# Tuning a helical minibinder against a NUDIX hydrolase

The target is a NUDIX hydrolase from Caenispirillum. The site spans helices, strands and an adjoining loop, with nonpolar side chains lying among charged ones. Our binder has 63 residues.

Target sequence: MAKKKTGKDRQCAAIPYVVRDGEVQVMLLTSRGTGRWIIPKGWVKKKHTPAEMAALEAFEEGGVVGDVTPRPIGLYDYNKILNSGAIKPLTVDVYGLRVRFECLDWPERHERKRVWVTPEEAALMVAEPELADLFRRFCKIERKARAAYQGAFVPSPAAGKMRVSPATA

Starting binder: MSSDKQFLKILELILKRMEKSMSPESIKSFIESFKKYGSKNERLKAILSRLNKIYKLIEMKKE

Predicted starting complex, target first:
């Protein structure tokens, strides 16, 4: 059933996020061509890991800097419509990026709008079904990623306290 | 340890981008953002020092 999406035409992307007052917010950008709501993304480069490229794209496109997950948290497909009218399917590997700080200026600041919304709002704003689904599951995924954190606090089944974590380890 | 190591590597990639193509205004803005963050994290003081050196070099090229 699933056609082989063998690793040709692949991109990497980041979902930048913050946790404020116990609530998760994620960042979306407008695409440069169509103005649709997307996440920061770009092509995988030979000299960098996909996670590193996703983090760099988040800075270049959206002016955010933070900690990127070592592995993808999900993926989605989308169709790029070429100038010829031909359709090119692409697969995007998605990483979580916990924002440490936001820049006042960045390379694409004047080319894209940037918004912070809840994951549920983001799911309604993006066009790709798998990306919307990833946003709907995002809070669960983020909690699991933080549970792998080594440090002074690890969430437990006994509903440990929800505290700001300094970083994933 | 390992999360700070990855974060520092990402900062190095950003520093290279800044040296090549960002305006002095953008670099100054990044430094101000980073100073607020870096003053809360002693491990990042070396990165801040390097950021200031990059800024000074670009300022000197302006005439």
């Amino acid at each position: 059933m699933a056609k082989k999406k063998t690793g040709k035409d692949r991109q990497c992307a980041a979902i930048p996020y913050v946790v404020r007052d116990g609530e998760v917010q994620v960042m979306l950008l407008t695409s440069r061509g169509t103005g649709r709501w997307i996440i920061p993304k770009g092509w995988v480069k030979k000299k960098h890991t996909p996670a590193e490229m996703a983090a760099l794209e988040a800075f270049e496109e959206g002016g955010v800097v933070g900690d990127v997950t070592p592995r993808p948290i999900g993926l989605y497909d989308y169709n790029k419509i070429l100038n010829s009218g031909a359709i090119k399917p692409l697969t995007v590997d998605v990483y979580g990026l916990r924002v440490r700080f936001e820049c006042l200026d960045w390379p694409e600041r004047h080319e894209r709008k940037r918004v912070w919304v809840t994951p549920e709002e983001a799911a309604l704003m993006v066009a790709e079904p798998e990306l919307a689904d990833l946003f709907r599951r995002f809070c669960k995924i983020e909690r699991k990623a933080r549970a792998a954190y080594q440090g002074a606090f690890v969430p437990s089944p006994a509903a440990g306290k929800m505290r700001v974590s300094p970083a994933t380890a | 340890m390992s999360s700070d190591k990855q974060f520092l590597k990402i900062l190095e990639l950003i520093l290279k981008r800044m040296e090549k193509s960002m305006s002095p205004e953008s670099i100054k803005s990044f430094i101000e953002s980073f100073k607020k963050y870096g003053s809360k994290n002693e491990r990042l003081k070396a990165i801040l020092s390097r950021l200031n050196k990059i800024y000074k070099l670009i300022e000197m090229k302006k005439e």

Initially, the binder's first helix lies along target Glu52, Leu56, Phe59 and Val65, while its second covers the stretch from Arg100 to Asp105. All structures and effects here are computed by a predictive model, and real binding may differ. Each round mutates the current lead, at first the starting binder, and is compared with it. Mutated residues are always the binder's, and the partners they touch are the target's.

## Round 1: I14V/M22F

Ile14, in the first helix, rests on Phe59 and Val65, and Met22, in the following loop, on Phe59 and Pro107. The variant is predicted to bind more weakly. Phe22 keeps both partners, but the shorter Val14 loses Val65, which may loosen the nonpolar packing.

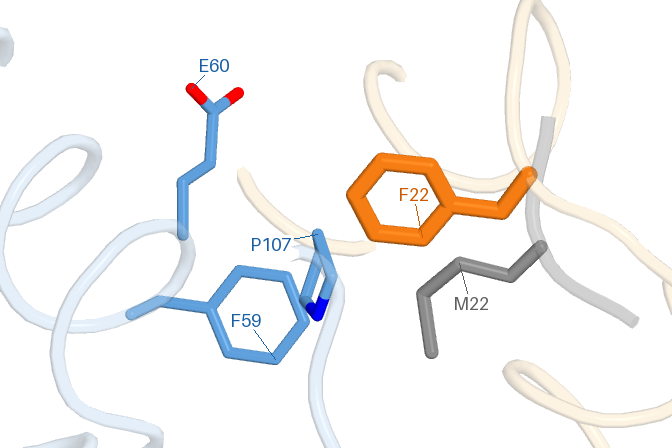
M22F beside target Phe59, Glu60 and Pro107, with the old side chain gray, the new one orange and target residues blue. In every panel, a dashed line is a polar contact in that particular model; a bond that most other predictions lack is treated as absent in the text.

## Round 2: F7I/M22F/F30L

Phe7 covers Val65, Gly66 and Arg100; Met22 touches Phe59 and Pro107; and Phe30, in the second helix, meets Phe59, Phe101 and Cys103. Predicted binding is far weaker. No reliable complex emerges, so we can only suspect that replacing two rings with shorter, branched side chains removes too much packing.

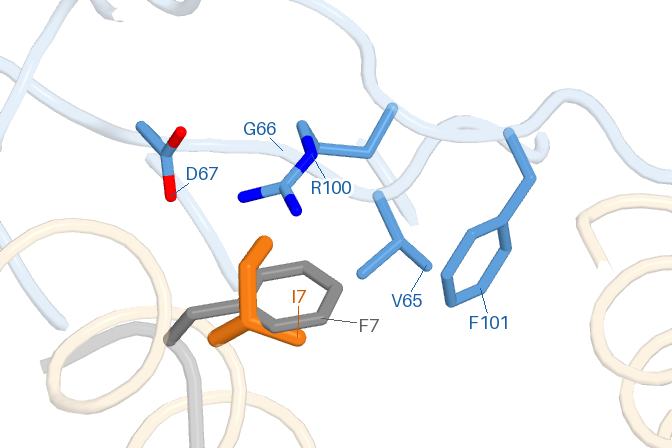
F7I with target Val65, Gly66 and Arg100.

## Round 3: L11F/I14V/F30L

Leu11 only grazes Val65, while Ile14 and Phe30 share Phe59. This combination is predicted to bind more weakly. The binder shifts: Phe11 reaches Val65 and Phe101, and Val14 holds both original partners, but Leu30 retains only Cys103. The added ring apparently cannot make up for the smaller residues.

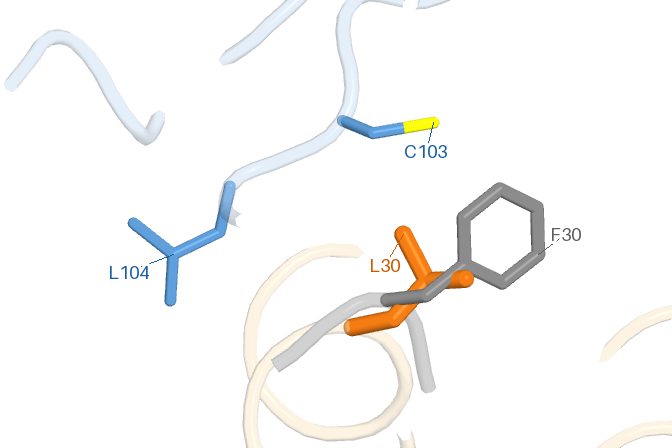
F30L near target Cys103 and Leu104, with the old binder overlaid on the new pose.

## Round 4: S2G/I14W/S29A

Ser2 has no stable partner, Ile14 sits against Phe59 and Val65, and Ser29 hydrogen-bonds to the Asp105 backbone. The model predicts much weaker binding and cannot place the binder with confidence. Tryptophan may be too bulky here, though alanine also removes a hydrogen-bonding hydroxyl.

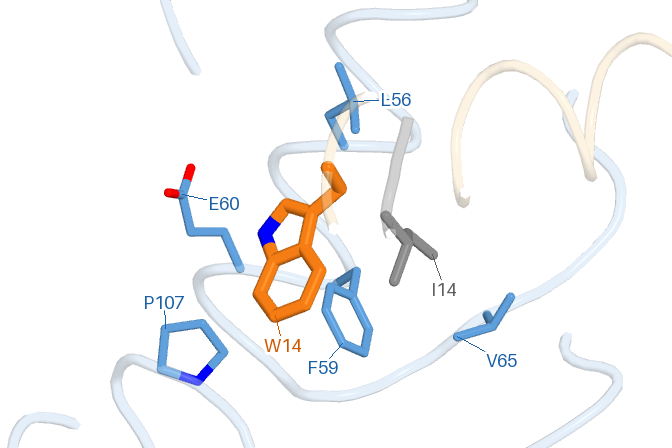
I14W among target Leu56, Phe59 and Val65.

## Round 5: S3N/S33A

Ser3 brushes Asp67 and Arg100, and Ser33 lies on Phe101. The variant is predicted to bind more tightly and becomes the current lead. Asn3 settles against Asp67, and Ala33 adds Cys103, a nonpolar setting that plausibly prefers methyl to hydroxyl. Binder Ser26 trades its Asp105 hydrogen bond for contact with Trp106, while binder Ser29 gains one to the Leu104 backbone.

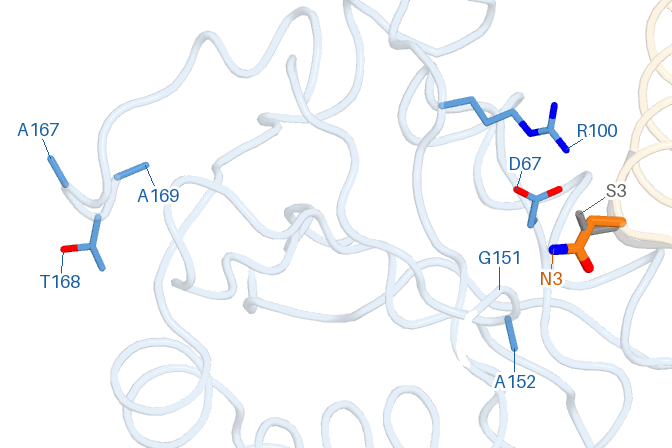
S3N near target Asp67 and Arg100.

## Round 6: F7Y/Y37L

Phe7 lies over Val65, Gly66 and Arg100; Tyr37 contacts Phe101 and hydrogen-bonds to Arg100. Predicted binding hardly changes, and the lead stays. Tyr7 keeps Val65 and Arg100, while Leu37 merely leans on Arg100, suggesting that the Tyr37 hydrogen bond is dispensable.

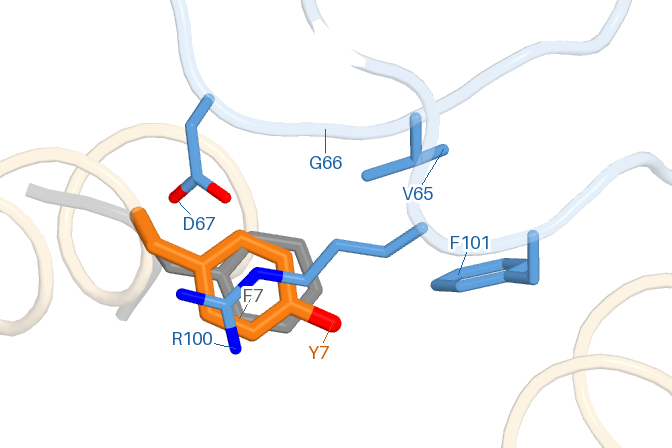
F7Y with target Val65, Gly66 and Arg100.

## Round 7: S2Y/I14L/E25S

Ser2 is unengaged, Ile14 touches Phe59 and Val65, and Glu25 just reaches Asp105. Together the mutations give tighter predicted binding, and all are carried forward. Tyr2 lies against Arg100, its backbone hydrogen-bonding to Tyr149. Leu14 adds Leu56, and Ser25 offers Asp105 a hydrogen bond in place of a like charge. Binder Leu13 and Met18 also gain Leu56 and Phe59, respectively. Any of these could contribute.

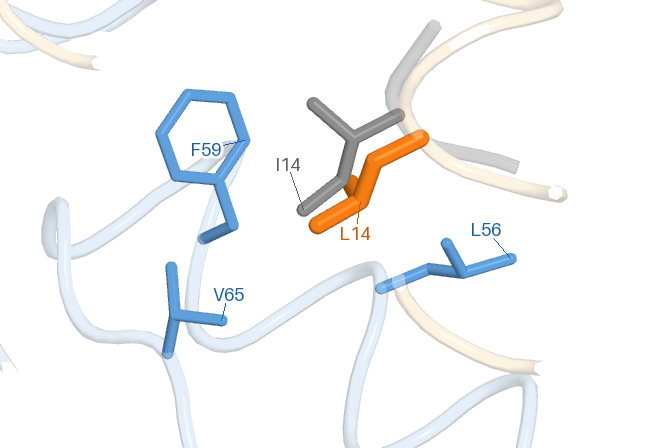
I14L against target Leu56, Phe59 and Val65.

## Round 8: M1L/I10T/L13A

Met1 skims Tyr149, Ile10 rests on Glu52 and Ala55, and Leu13 spans His48, Glu52 and Leu56. The variant is predicted to bind more weakly. Leu1 engages Tyr149, but Thr10 makes only glancing contacts and Ala13 keeps just Leu56. Binder Lys9 loses its Glu52 salt bridge and binder Gln6 its hydrogen bond to the Val68 backbone, so the smaller residues probably loosen the first helix.

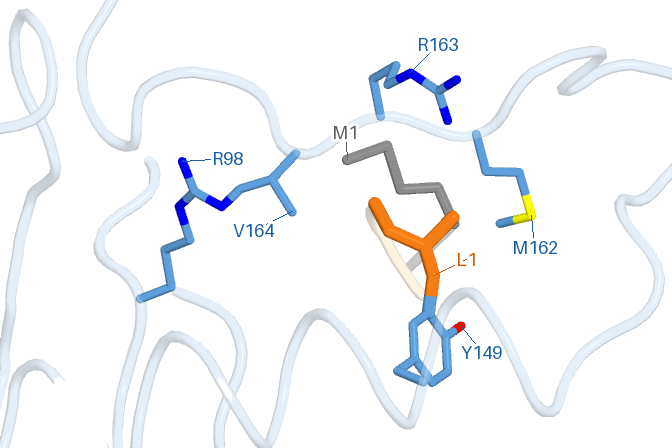
M1L near target Arg98 and Tyr149.

## Round 9: F7D/S26Y

Phe7 covers Val65, Gly66 and Arg100, and Ser26 touches Trp106. Here the prediction is for far weaker binding. Tyr26 spreads over Asp105, Trp106 and Pro107. Asp7 forms a salt bridge with Arg100, but binder Asp4 loses its own. Asp7 also gives up the nonpolar packing and sits near the like-charged Asp67, making it the likelier cause.

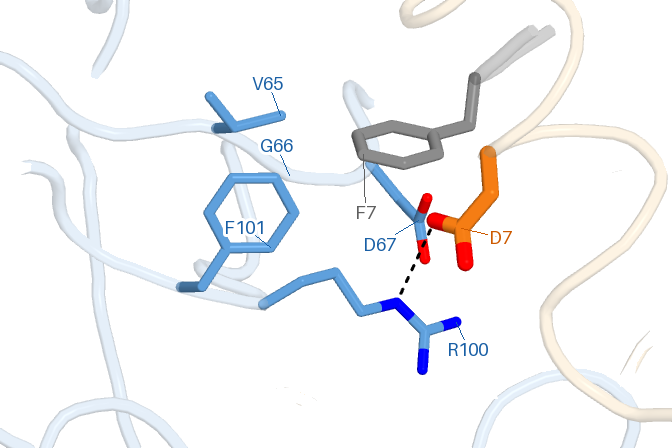
F7D with target Val65, Asp67 and Arg100.

## Round 10: Y2F/N3I/A33V

Tyr2 engages Arg100 and Tyr149, Asn3 now only brushes Asp67 and Arg100, and Ala33 touches Phe101 and Cys103. The variant is predicted to bind about as well as the lead, which stays. In a shifted pose, the Phe2 backbone hydrogen-bonds to Arg100, Ile3 has no lasting partner and Val33 keeps only Phe101. Binder Asp4 loses its salt bridge, perhaps offset by new packing from binder Phe7 and Arg17.

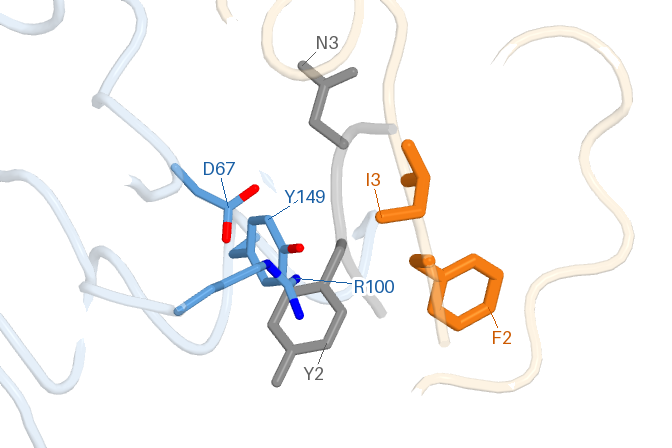
Y2F and N3I near target Asp67, Arg100 and Tyr149.

## Round 11: R17F/Y37Q

Arg17 lies on Leu56 and forms a salt bridge with Glu60, though close to the positive Lys45; Tyr37 meets Arg100 and Phe101. Binding is predicted to weaken. Gln37 keeps both partners and hydrogen-bonds to the Arg100 backbone, whereas Phe17 scarcely reaches Glu60 and binder Met18 leaves Phe59. Since round 6 tolerates replacing Tyr37, losing the arginine seems the better explanation.

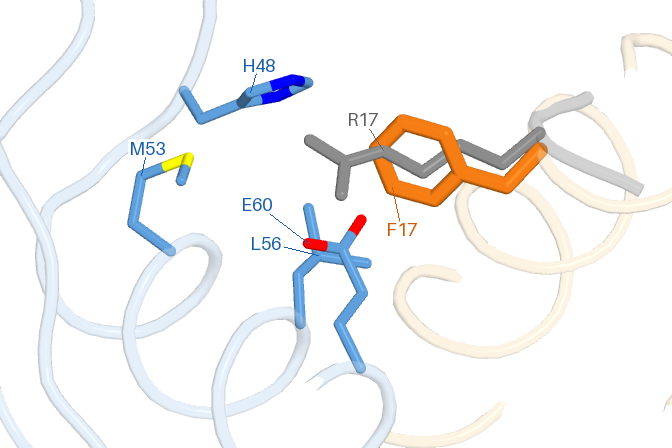
R17F beside target Leu56 and Glu60.

## Round 12: Y2E/M22Q

Tyr2 contacts Arg100 and Tyr149, and Met22 contacts Phe59 and Pro107. The predicted affinity is essentially unchanged, so the lead stays. Neither Glu2 nor Gln22 finds a stable partner, implying that these loop contacts contribute little.

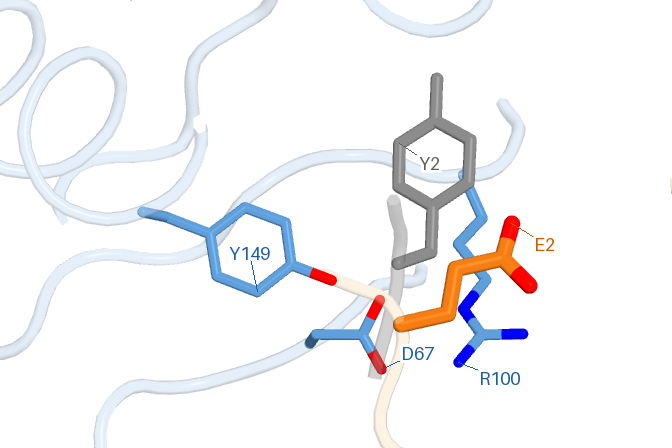
Y2E near target Asp67, Arg100 and Tyr149.

## Round 13: M22K/S26R

Met22 sits on Phe59 and Pro107, with Ser26 against Trp106. Predicted binding is about level, and neither mutation is kept. Lys22 disengages and binder Met18 loses Phe59, while Arg26 lies along Trp106 and Pro107, its backbone hydrogen-bonding to Asp105. Gains and losses may cancel.

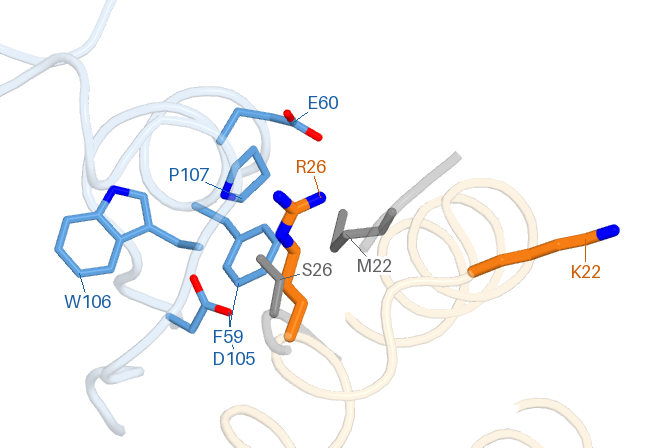
S26R and M22K with target Phe59, Asp105, Trp106 and Pro107.

## Round 14: F7M/S26V

Phe7 rests on Val65, Gly66 and Arg100, and Ser26 on Trp106 alone. This pair is predicted to bind more tightly, giving a new lead. Met7 keeps those partners and adds Asp67, while Val26 covers Asp105, Trp106 and Pro107. Binder Met1 gains Arg146, and the Asn3 backbone hydrogen-bonds to target Asp67. A flexible methionine may follow the strand well, and valine may suit the loop, but their effects cannot be separated.

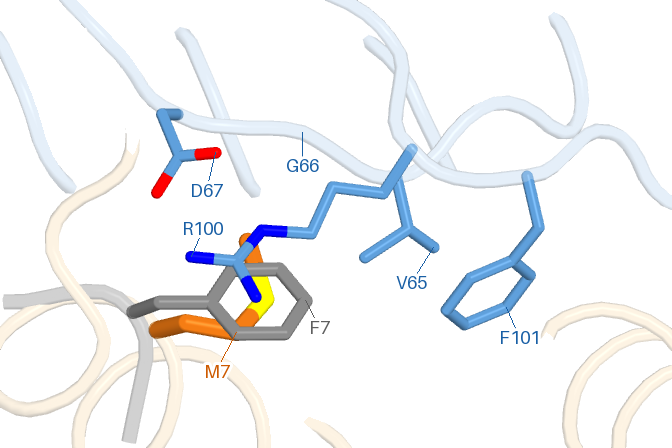
F7M over target Val65, Gly66, Asp67 and Arg100.

## Round 15: M1Q/F34M

Met1 lies against Arg98 and Arg146, and Phe34 against Phe101. Weaker binding is predicted. Gln1 has no stable contact, and binder Tyr2 and Asn3 lose their backbone hydrogen bonds. Met34 still touches Phe101, though without a ring. Either mutation could be responsible.

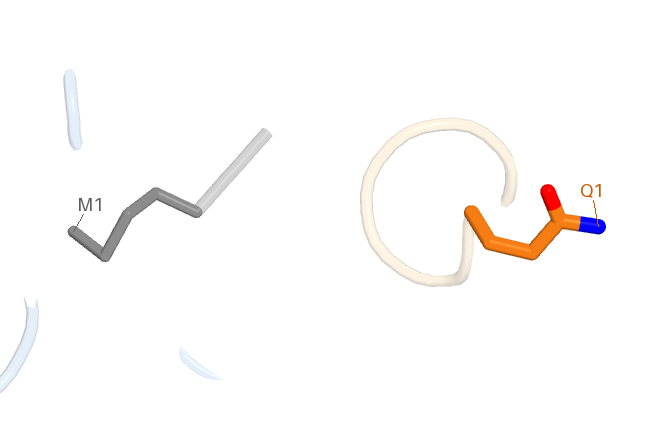
M1Q, with the old binder overlaid on the new pose and no target residue close enough to draw.

## Round 16: M7Y/Y37V

Met7 spans Val65 to Asp67 and Arg100; Tyr37 meets Arg100 and Phe101. The variant is predicted to bind much like the lead, which is retained. Tyr7 touches Arg100 and Phe101, Val37 keeps only Phe101, and the binder's first three residues lose contacts. The contacts do not explain why this costs so little.

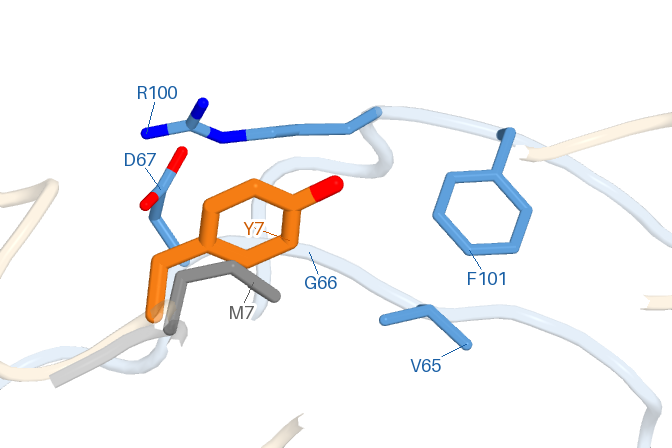
M7Y with target Val65, Arg100 and Phe101.

## Round 17: M1Q/R50K

Met1 touches Arg98 and Arg146, while Arg50, in the third helix, has no stable partner. There is no appreciable change in predicted binding, and the lead stands. Gln1 makes only light contacts and Lys50 stays unengaged. With M1Q tolerated here, F34M becomes the likelier cause of the loss in round 15.

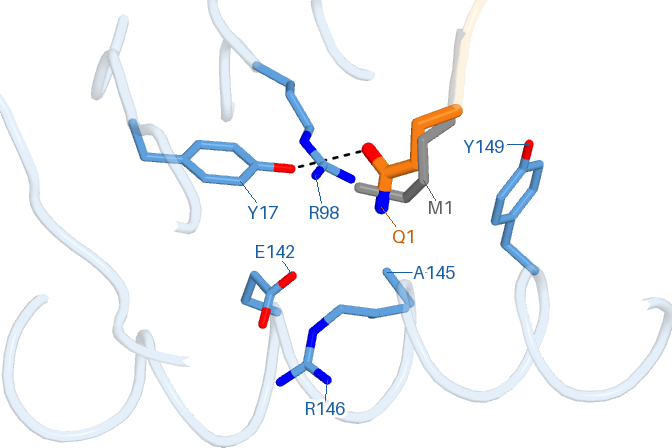
M1Q near target Arg98, Arg146 and Tyr149.

## Round 18: K9I/I10K/F30T

Lys9 forms a salt bridge with Glu52, Ile10 rests on Glu52 and Ala55, and Phe30 contacts Phe59, Val65, Phe101 and Cys103. The variant is predicted to bind far more weakly, and its placement is unreliable. Removing a salt bridge, putting charge into a packed position and losing a central ring could each hurt.

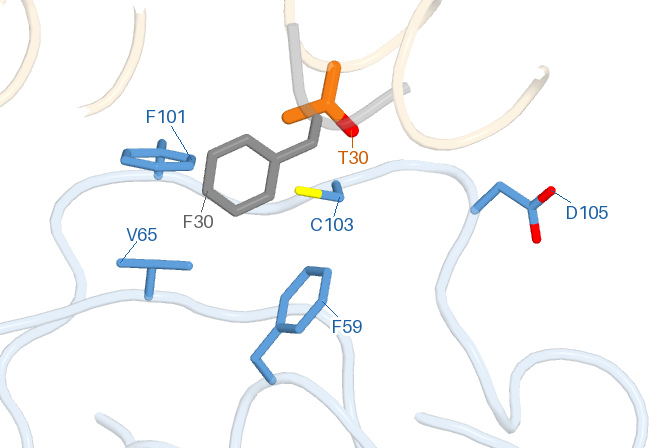
F30T among target Phe59, Val65, Phe101 and Cys103, with the variant overlaid on the earlier pose.

## What the target wants from a binder

The best design comes from round 14 and carries S2Y/S3N/F7M/I14L/E25S/S26V/S33A. It has a confidently modelled interface and is predicted to bind far more tightly than the starting binder.

Final binder: MYNDKQMLKILELLLKRMEKSMSPSVIKSFIEAFKKYGSKNERLKAILSRLNKIYKLIEMKKE

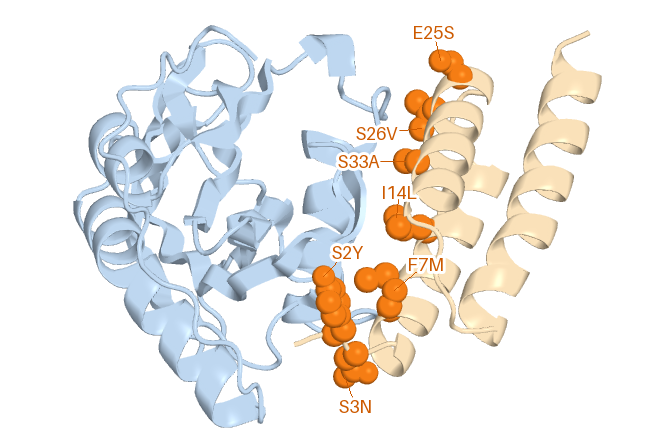
The final complex, with the target pale blue, the binder pale orange and side chains that differ from the start as orange spheres.

Because mutations always come in groups, individual preferences remain inferences. The predictions favor nonpolar coverage of target Leu56, Phe59, Val65, Phe101 and Cys103. On the binder, that means methionine or an aromatic ring at 7, substantial aliphatic residues at 10 and 13, leucine at 14, phenylalanine at 30 and probably 34, and a small nonpolar residue at 33.

Around this core, they favor binder Lys9 and Arg17 opposite target Glu52 and Glu60, with binder Ser25 and Val26 along the target's Asp105 loop. Binder positions 1, 2, 22 and 37 appear more forgiving. The changes to avoid, judging by the predictions, are charge at 7 or 10, valine or tryptophan at 14, and shrinking Leu13 or Phe30.